The target was the Cupin 2 conserved barrel domain-containing protein.

Target sequence: MKTATLNDMVKGWFVGNFTPTLLATNDVEVAVKEYLKGDSEGRHYHKIATEITVVVSGRVKMNGLEYSKGDIIVIEPGESTDFEALENTVCTVVKFPGANNDKYLGELNK

Starting minibinder sequence: QLQQQIQQIQQLLEELEREIQGLEQHPEKKNKFEKRMMKLAEMINEVEDDSPEMKDLRERADQVNVRMNQIFGER

Modelled complex:
């Protein structure tokens, strides 16, 4: 049995091809992310990975729409998103497949 | 208009290529650097030209983005 805490992880990422990790793999990346009210991420997209976000608690705004506990948001490769925590929020994030250096700012080039 | 757009893209890209050198030692500059990378991406997206010059600029911008991901650990 192997154990750790989320506080030991970089930005809540605990499965994937990075260090530290609890399971090194290129198949998937998994995080639990904790946000304070007002935390945000600007427009970005991934070229390879599908990103799935589950709102575990709290309330967020993504692409101009509000989501709360129990909502699941899927962002396809090439689809841009932004993010703002409207209250203290916990999300689970899954990216499939795993991909290093796959985050791009703004909108996908034509 | 096209040559002006290319020149503006080239100038901003060259600035960012210089600034990324040693950026690991200046994490306080992250947000400003990211905003300028986003501006670069917007300028590139407005150009439909497919010349070797524009292909070079797009490739170089992608290389800066890769390095930025590595420096800041973005996923």
């Amino acid at each position: 049995m192997k154990t750790a805490t989320l506080n030991d992880m970089v930005k809540g990422w605990f499965v994937g091809n990075f260090t530290p990790t609890l399971l090194a793999t290129n198949d998937v990346e998994v995080a639990v992310k904790e946000y304070l009210k007002g935390d945000s991420e600007g427009r970005h997209y991934h070229k390879i990975a599908t990103e799935i976000t589950v709102v575990v608690s709290g309330r967020v705004k993504m692409n101009g729409l509000e989501y709360s506990k129990g909502d699941i948001i899927v962002i396809e490769p090439g689809e841009s998103t932004d993010f703002e925590a409207l209250e203290n929020t916990v999300c689970t994030v899954v990216k499939f497949p795993g991909a290093n250096n796959d985050k791009y700012l703004g909108e996908l080039n034509k | 208009q096209l040559q002006q757009q290319i020149q503006q893209i080239q100038q901003l890209l060259e600035e960012l290529e210089r600034e990324i050198q040693g950026l690991e030692q200046h994490p306080e500059k992250k947000n400003k650097f990211e905003k300028r990378m986003m501006k670069l991406a917007e300028m590139i997206n407005e150009v439909e030209d497919d010349s070797p010059e524009m292909k070079d600029l797009r490739e170089r911008a992608d290389q800066v983005n890769v390095r930025m991901n590595q420096i800041f650990g973005e996923r």

All structures and effects on binding described here were computed, not measured.

## Variant 1

With E48M and R75M, the binder was predicted to bind far less readily. Its terminal Arg75 had rested against target Trp13 and Phe18, formed a salt bridge with Glu29 and hydrogen-bonded to Asn100, whereas its loop residue Glu48 only grazed target Lys110. Methionine cannot form that salt bridge, a plausible cause, but no reliable complex emerged to inspect.

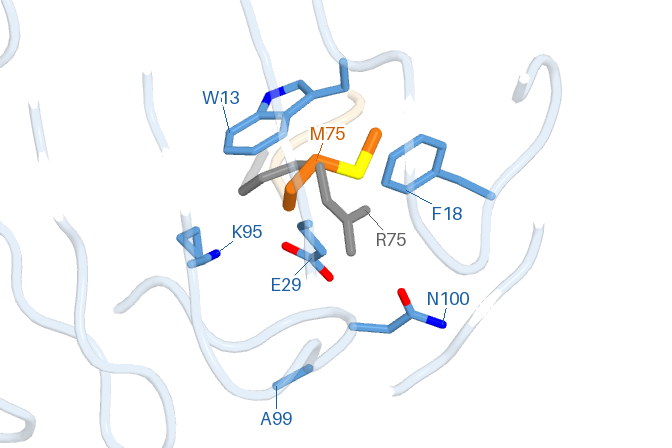
R75M near target Trp13, Phe18 and Glu29, with the old side chain gray, the new one orange and target residues blue. Only one of the repeated predictions is pictured each time, with dashes for its possible hydrogen bonds; some don't hold up in repeat predictions, and the text doesn't count them.

## Variant 2

Introducing R58E and R75E into the starting design gave much looser predicted binding and no dependable placement. Binder Arg58, in helix 3, had only brushed target Asn109. The charge reversal at position 75 probably mattered more, since glutamate would repel target Glu29.

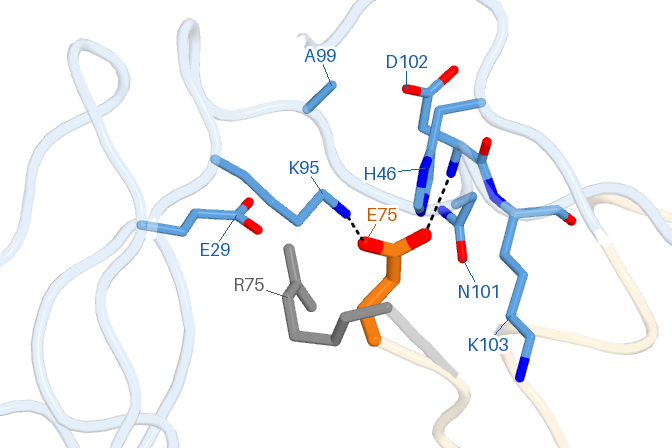
R75E with target Glu29, His46 and Lys95.

## Variant 3

Modeling suggested that, with E48W and E74K, the binder lost much of its affinity. Its loop residue Glu74 had formed salt bridges with target Lys11 and Lys103, which another lysine would repel. The bound arrangement was uncertain, however, and the bulky tryptophan may also have interfered.

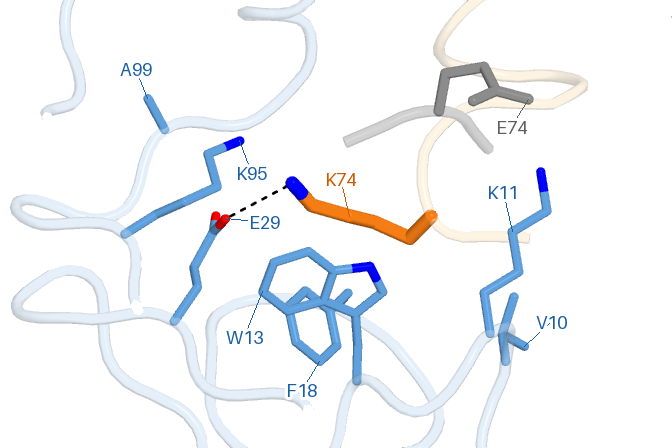
E74K with target Val10, Lys11 and Trp13.

## Variant 4

Carrying M38E and N65Q, the binder was expected to bind much less readily, and it could not be placed reliably. Its Met38, in helix 2, had lain against target Arg43 and Leu105. Its Asn65, in helix 3, had touched target Tyr104 and hydrogen-bonded to the Lys103 backbone. Either a charge beside leucine or an overlong amide could have spoiled the fit.

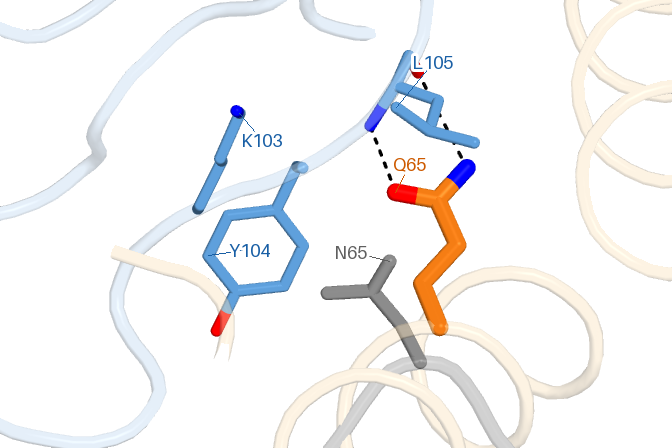
N65Q with target Lys103, Tyr104 and Leu105.

## Variant 5

When N45K and R75Q were introduced, computed binding loosened sharply, leaving no trustworthy complex. Binder Asn45, in helix 2, had hydrogen-bonded to the backbone of target Glu107 and touched Asn109. Lysine may have been too long for that role, while neutral glutamine could not replace the salt bridge to target Glu29.

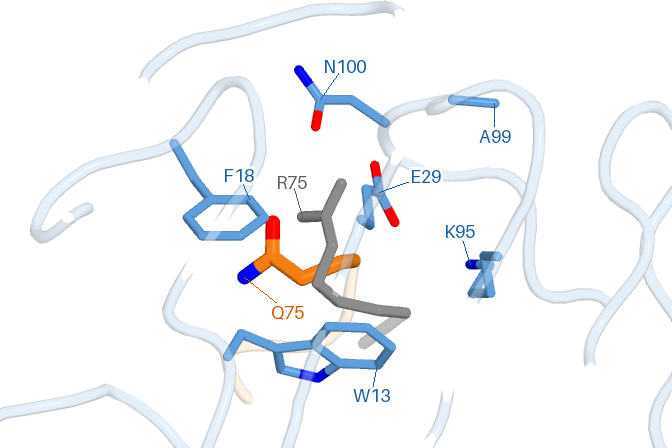
R75Q with target Trp13, Glu29 and Asn100.

## Variant 6

Modeling indicated a large loss of affinity upon E34T and R75Y, with no settled binding position. Binder Glu34, in helix 2, had leaned on target Leu105, which the shorter threonine might not reach. Tyrosine could in principle suit the target's aromatic rings, but it lacked arginine's charge.

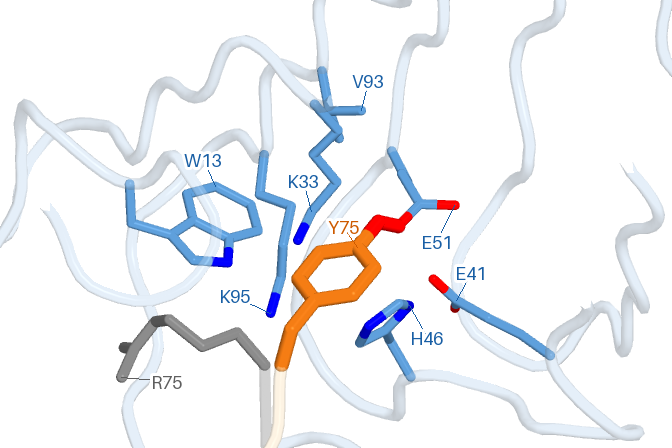
R75Y with target Trp13, His46 and Lys95.

## Variant 7

Given E46M and R75V, the binder was predicted to engage the target far less readily, and its placement was unresolved. Its Glu46, in helix 2, had made no lasting contact, so suspicion fell on valine, which has neither arginine's reach nor its polar tip. The starting design remained the best design so far.

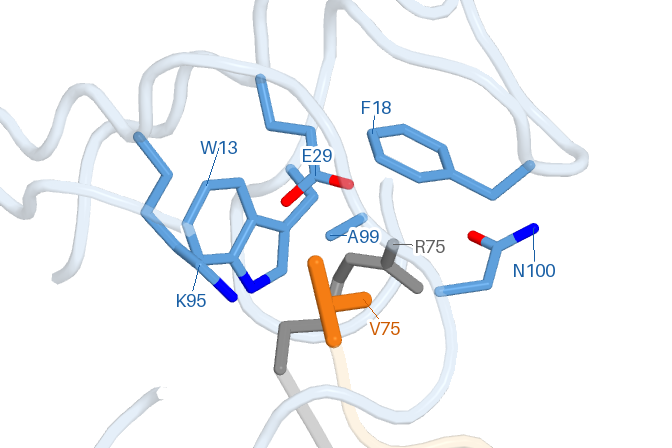
R75V with target Trp13, Phe18 and Glu29.

## Variant 8

Introducing M38I and G73N produced tighter predicted binding. Binder Ile38 kept the hydrophobic contact with target Leu105 but lost Arg43. In the binder's final loop, Gly73 had merely skimmed target Lys11, whereas Asn73 settled against Val10. Nearby, binder Glu74 gained packing against target Lys103, and the binder's Arg75 backbone gained a hydrogen bond to target His46. The loop seemed better seated, although neither edit was tested alone. Both were carried forward.

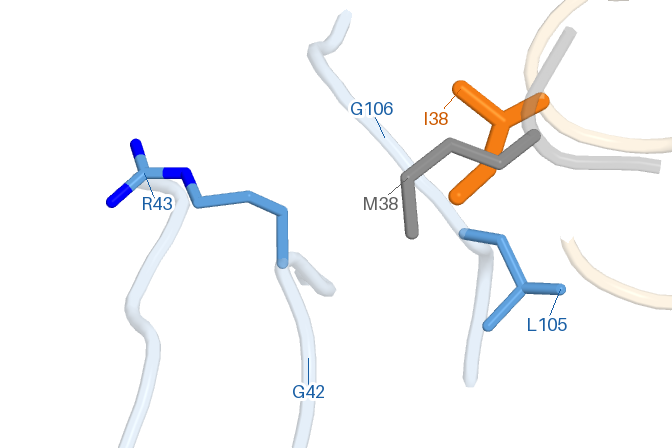
M38I with target Gly42, Arg43 and Leu105.

## Variant 9

Modeling suggested that N73L and R75I cost the binder much of its affinity. Its Leu73 still met target Val10, and its Ile75 still met target Trp13 and Phe18, but the Glu29 salt bridge and the hydrogen bonds to target His46, Asn100 and Asp102 disappeared. Hydrophobic contact alone was apparently insufficient here, and both edits were dropped.

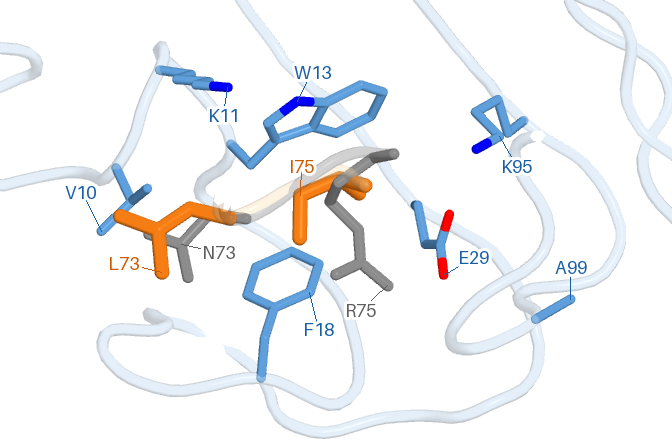
R75I and N73L with target Val10, Trp13, Phe18 and Glu29.

## Variant 10

With E74Q and R75K, the binder was expected to bind far less readily. Its neutral Gln74 lost the salt bridges to target Lys11 and Lys103. Its Lys75 still paired with target Glu29, but lost the Asn100 hydrogen bond and sat near the target's positive Lys95. Binder Asn69, Phe72 and Asn73 also lost contacts, suggesting that the whole end had loosened. Neither edit was kept.

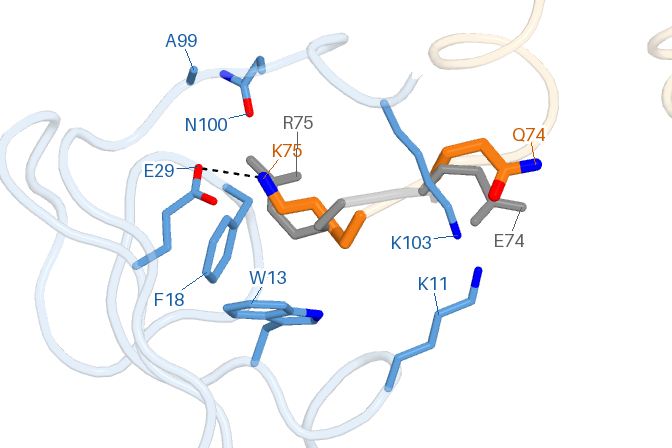
R75K and E74Q with target Lys11, Glu29 and Lys103.

## Variant 11

Adding E34F and N69Y led to much looser computed binding. Binder Phe34 touched target Leu105, as glutamate had. In helix 3, binder Asn69 had hydrogen-bonded to the backbone of target Asp102 and Lys103; tyrosine lay along Lys103, Tyr104 and Leu105 without those bonds. Other contacts came and went, but the new packing apparently could not replace the small amide. Both edits were discarded.

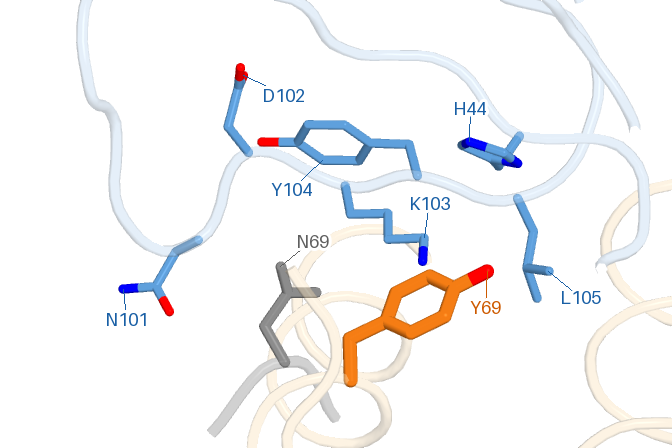
N69Y with target Asp102, Lys103, Tyr104 and Leu105.

## Variant 12

Modeled affinity fell steeply upon V66L and R75D, and no credible complex formed. Binder Val66, in helix 3, had touched target Asn101, where leucine may have been too large. More probably, aspartate was harmful because it replaced the positive partner of target Glu29 with a negative charge. Neither edit was retained.

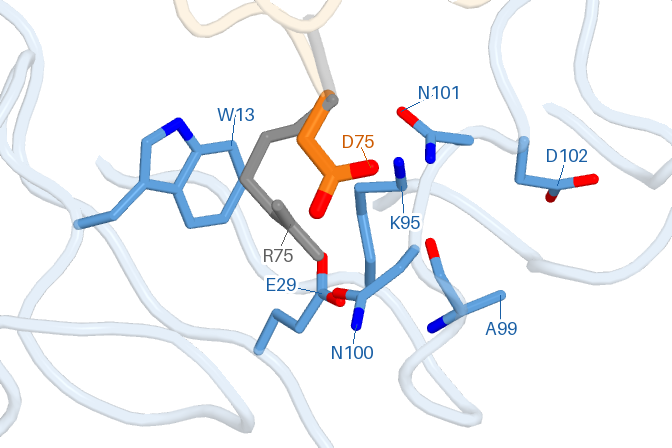
R75D with target Trp13, Glu29 and Asn100.

## Variant 13

Bearing G22H and K29Y, the binder was predicted to bind more readily. Neither position, in helices 1 and 2 respectively, made lasting target contact before or after, so any effect was presumably indirect. Elsewhere, binder Met37 and Asp62 gained packing against target Leu105 and Tyr104 respectively. Binder Asn65 gained a hydrogen bond to the backbone of target Leu105, while binder Met68 lost touch with that leucine. This became the best design so far.

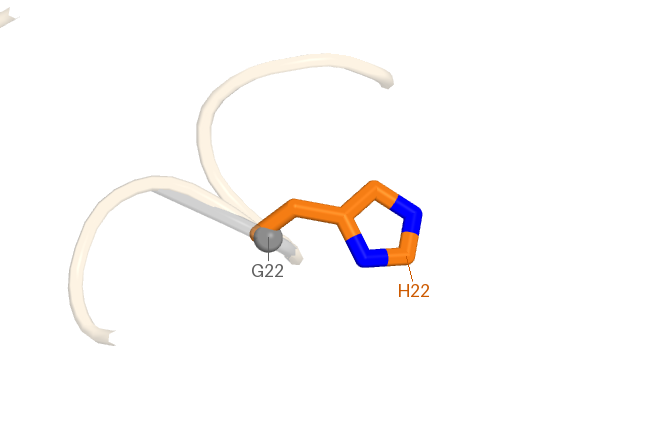
G22H, with no target residue close enough to draw.

## Variant 14

When E42D and M68L were added, predicted binding tightened. Neither old side chain had steadily engaged the target. Now binder Asp42, in helix 2, formed a salt bridge with target Arg43, and binder Leu68, in helix 3, met target Leu105. Binder Ile38 also reached target Gly42 and Gly106. Charge pairing, hydrophobic fit or both may have helped, and both edits were kept.

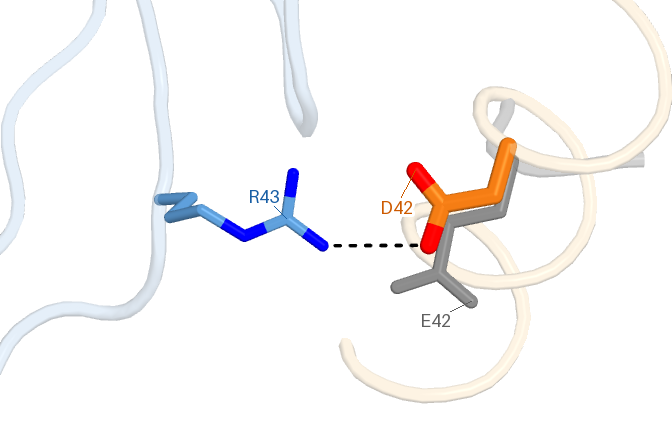
E42D with target Arg43.

## Variant 15

Modeling suggested that the binder gained affinity upon K39R and A61T. These positions, in helices 2 and 3, had no persistent target contact in either form, so the contacts did not explain the gain. Both edits were carried forward.

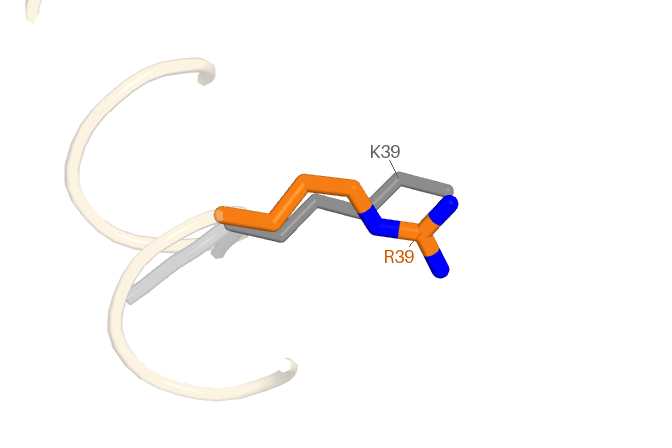
K39R, with no target residue near enough to show.

## Variant 16

With N69W and E74R, the binder was expected to bind much less readily. Its Trp69 touched target Asn101 but lost the hydrogen bonds to the target backbone. Its Arg74 lay against target Leu105 instead of pairing with Lys11 and Lys103, and the loop also let go of target Val10 and His46. Bulk and charge reversal were both plausible causes, and the edits were dropped.

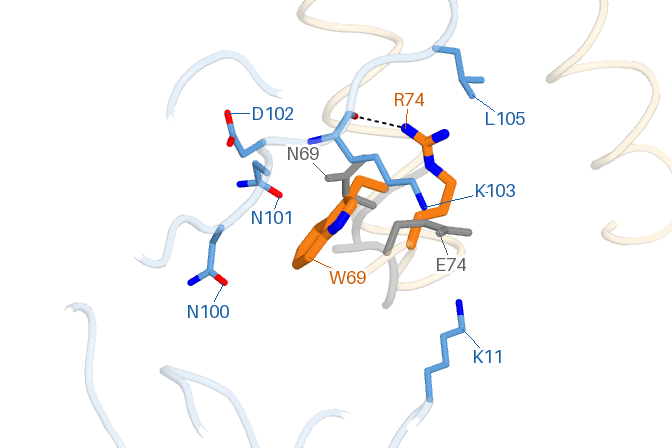
N69W and E74R with target Lys11, Asn101, Lys103 and Leu105.

## Variant 17

Introducing E48D and D62N gave looser computed binding. Binder position 48 had no steady contact either way. In helix 3, binder Asn62 lost aspartate's salt bridge to target Lys47 and scarcely reached Tyr104, while hydrogen bonds shifted further along the helix. The missing charge seemed the likelier cause. Neither edit was kept.

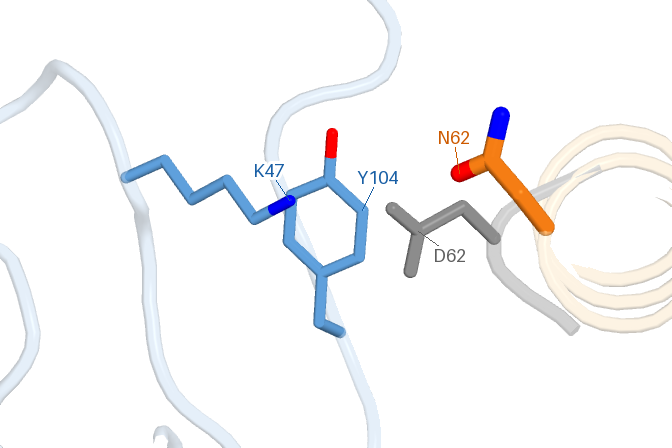
D62N with target Lys47 and Tyr104.

## Variant 18

Modeling indicated that the binder lost affinity upon D42S and R75K. Its Ser42 gave up the salt bridge to target Arg43, whereas its Lys75 preserved arginine's contacts, including those with target Glu29 and Asn100. That pointed toward position 42, without ruling out a cost from lysine. Both edits were set aside.

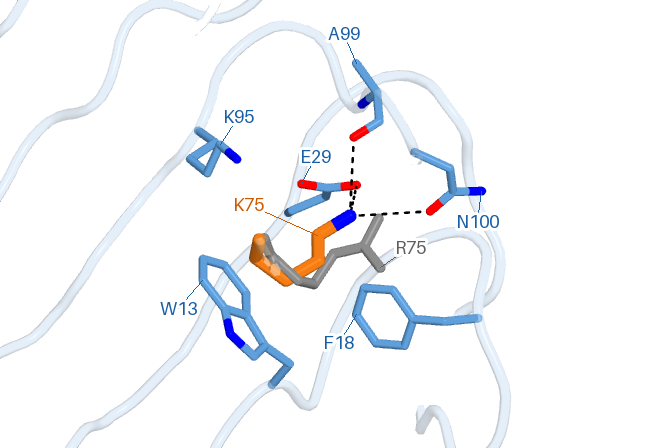
R75K with target Trp13, Phe18, Glu29 and Asn100.

## The final design

Variant 15 was the best overall, with predicted binding far better than at the start. It carried G22H, K29Y, M38I, K39R, E42D, A61T, M68L and G73N.

Final sequence: QLQQQIQQIQQLLEELEREIQHLEQHPEYKNKFEKRMIRLADMINEVEDDSPEMKDLRERTDQVNVRLNQIFNER

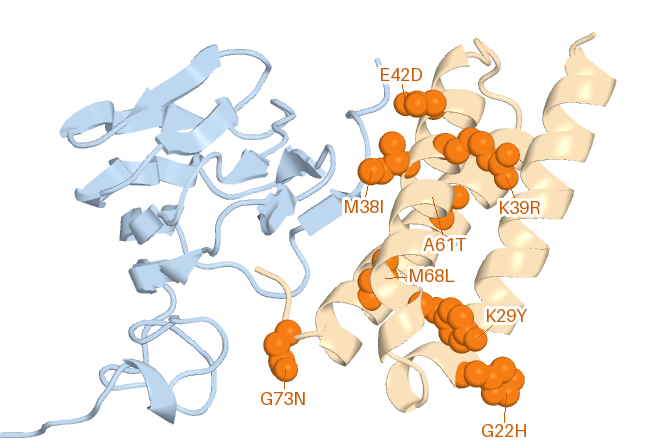
The final complex, with the target pale blue, the binder pale orange and side chains that differ from the start as orange spheres.

Because edits came in pairs, each position's role remained an inference. The predictions favored a long, positive side chain at binder position 75, where arginine lay against target Trp13 and Phe18 while pairing with Glu29. They favored acidic residues at binder positions 74, facing target Lys11 and Lys103; 62, facing Lys47; and 42, facing Arg43. Compact asparagines at binder positions 45, 65 and 69 suited the target's backbone, and another at 73 met target Val10. Hydrophobic side chains at binder positions 37 and 38 covered target Leu105.

The predictions disfavored variants that removed or reversed those paired charges, put an aromatic ring at binder position 69, or combined a charge at 38 with a longer amide at 65. This target appeared to want matched charges and short hydrogen-bonding side chains around a modest hydrophobic contact.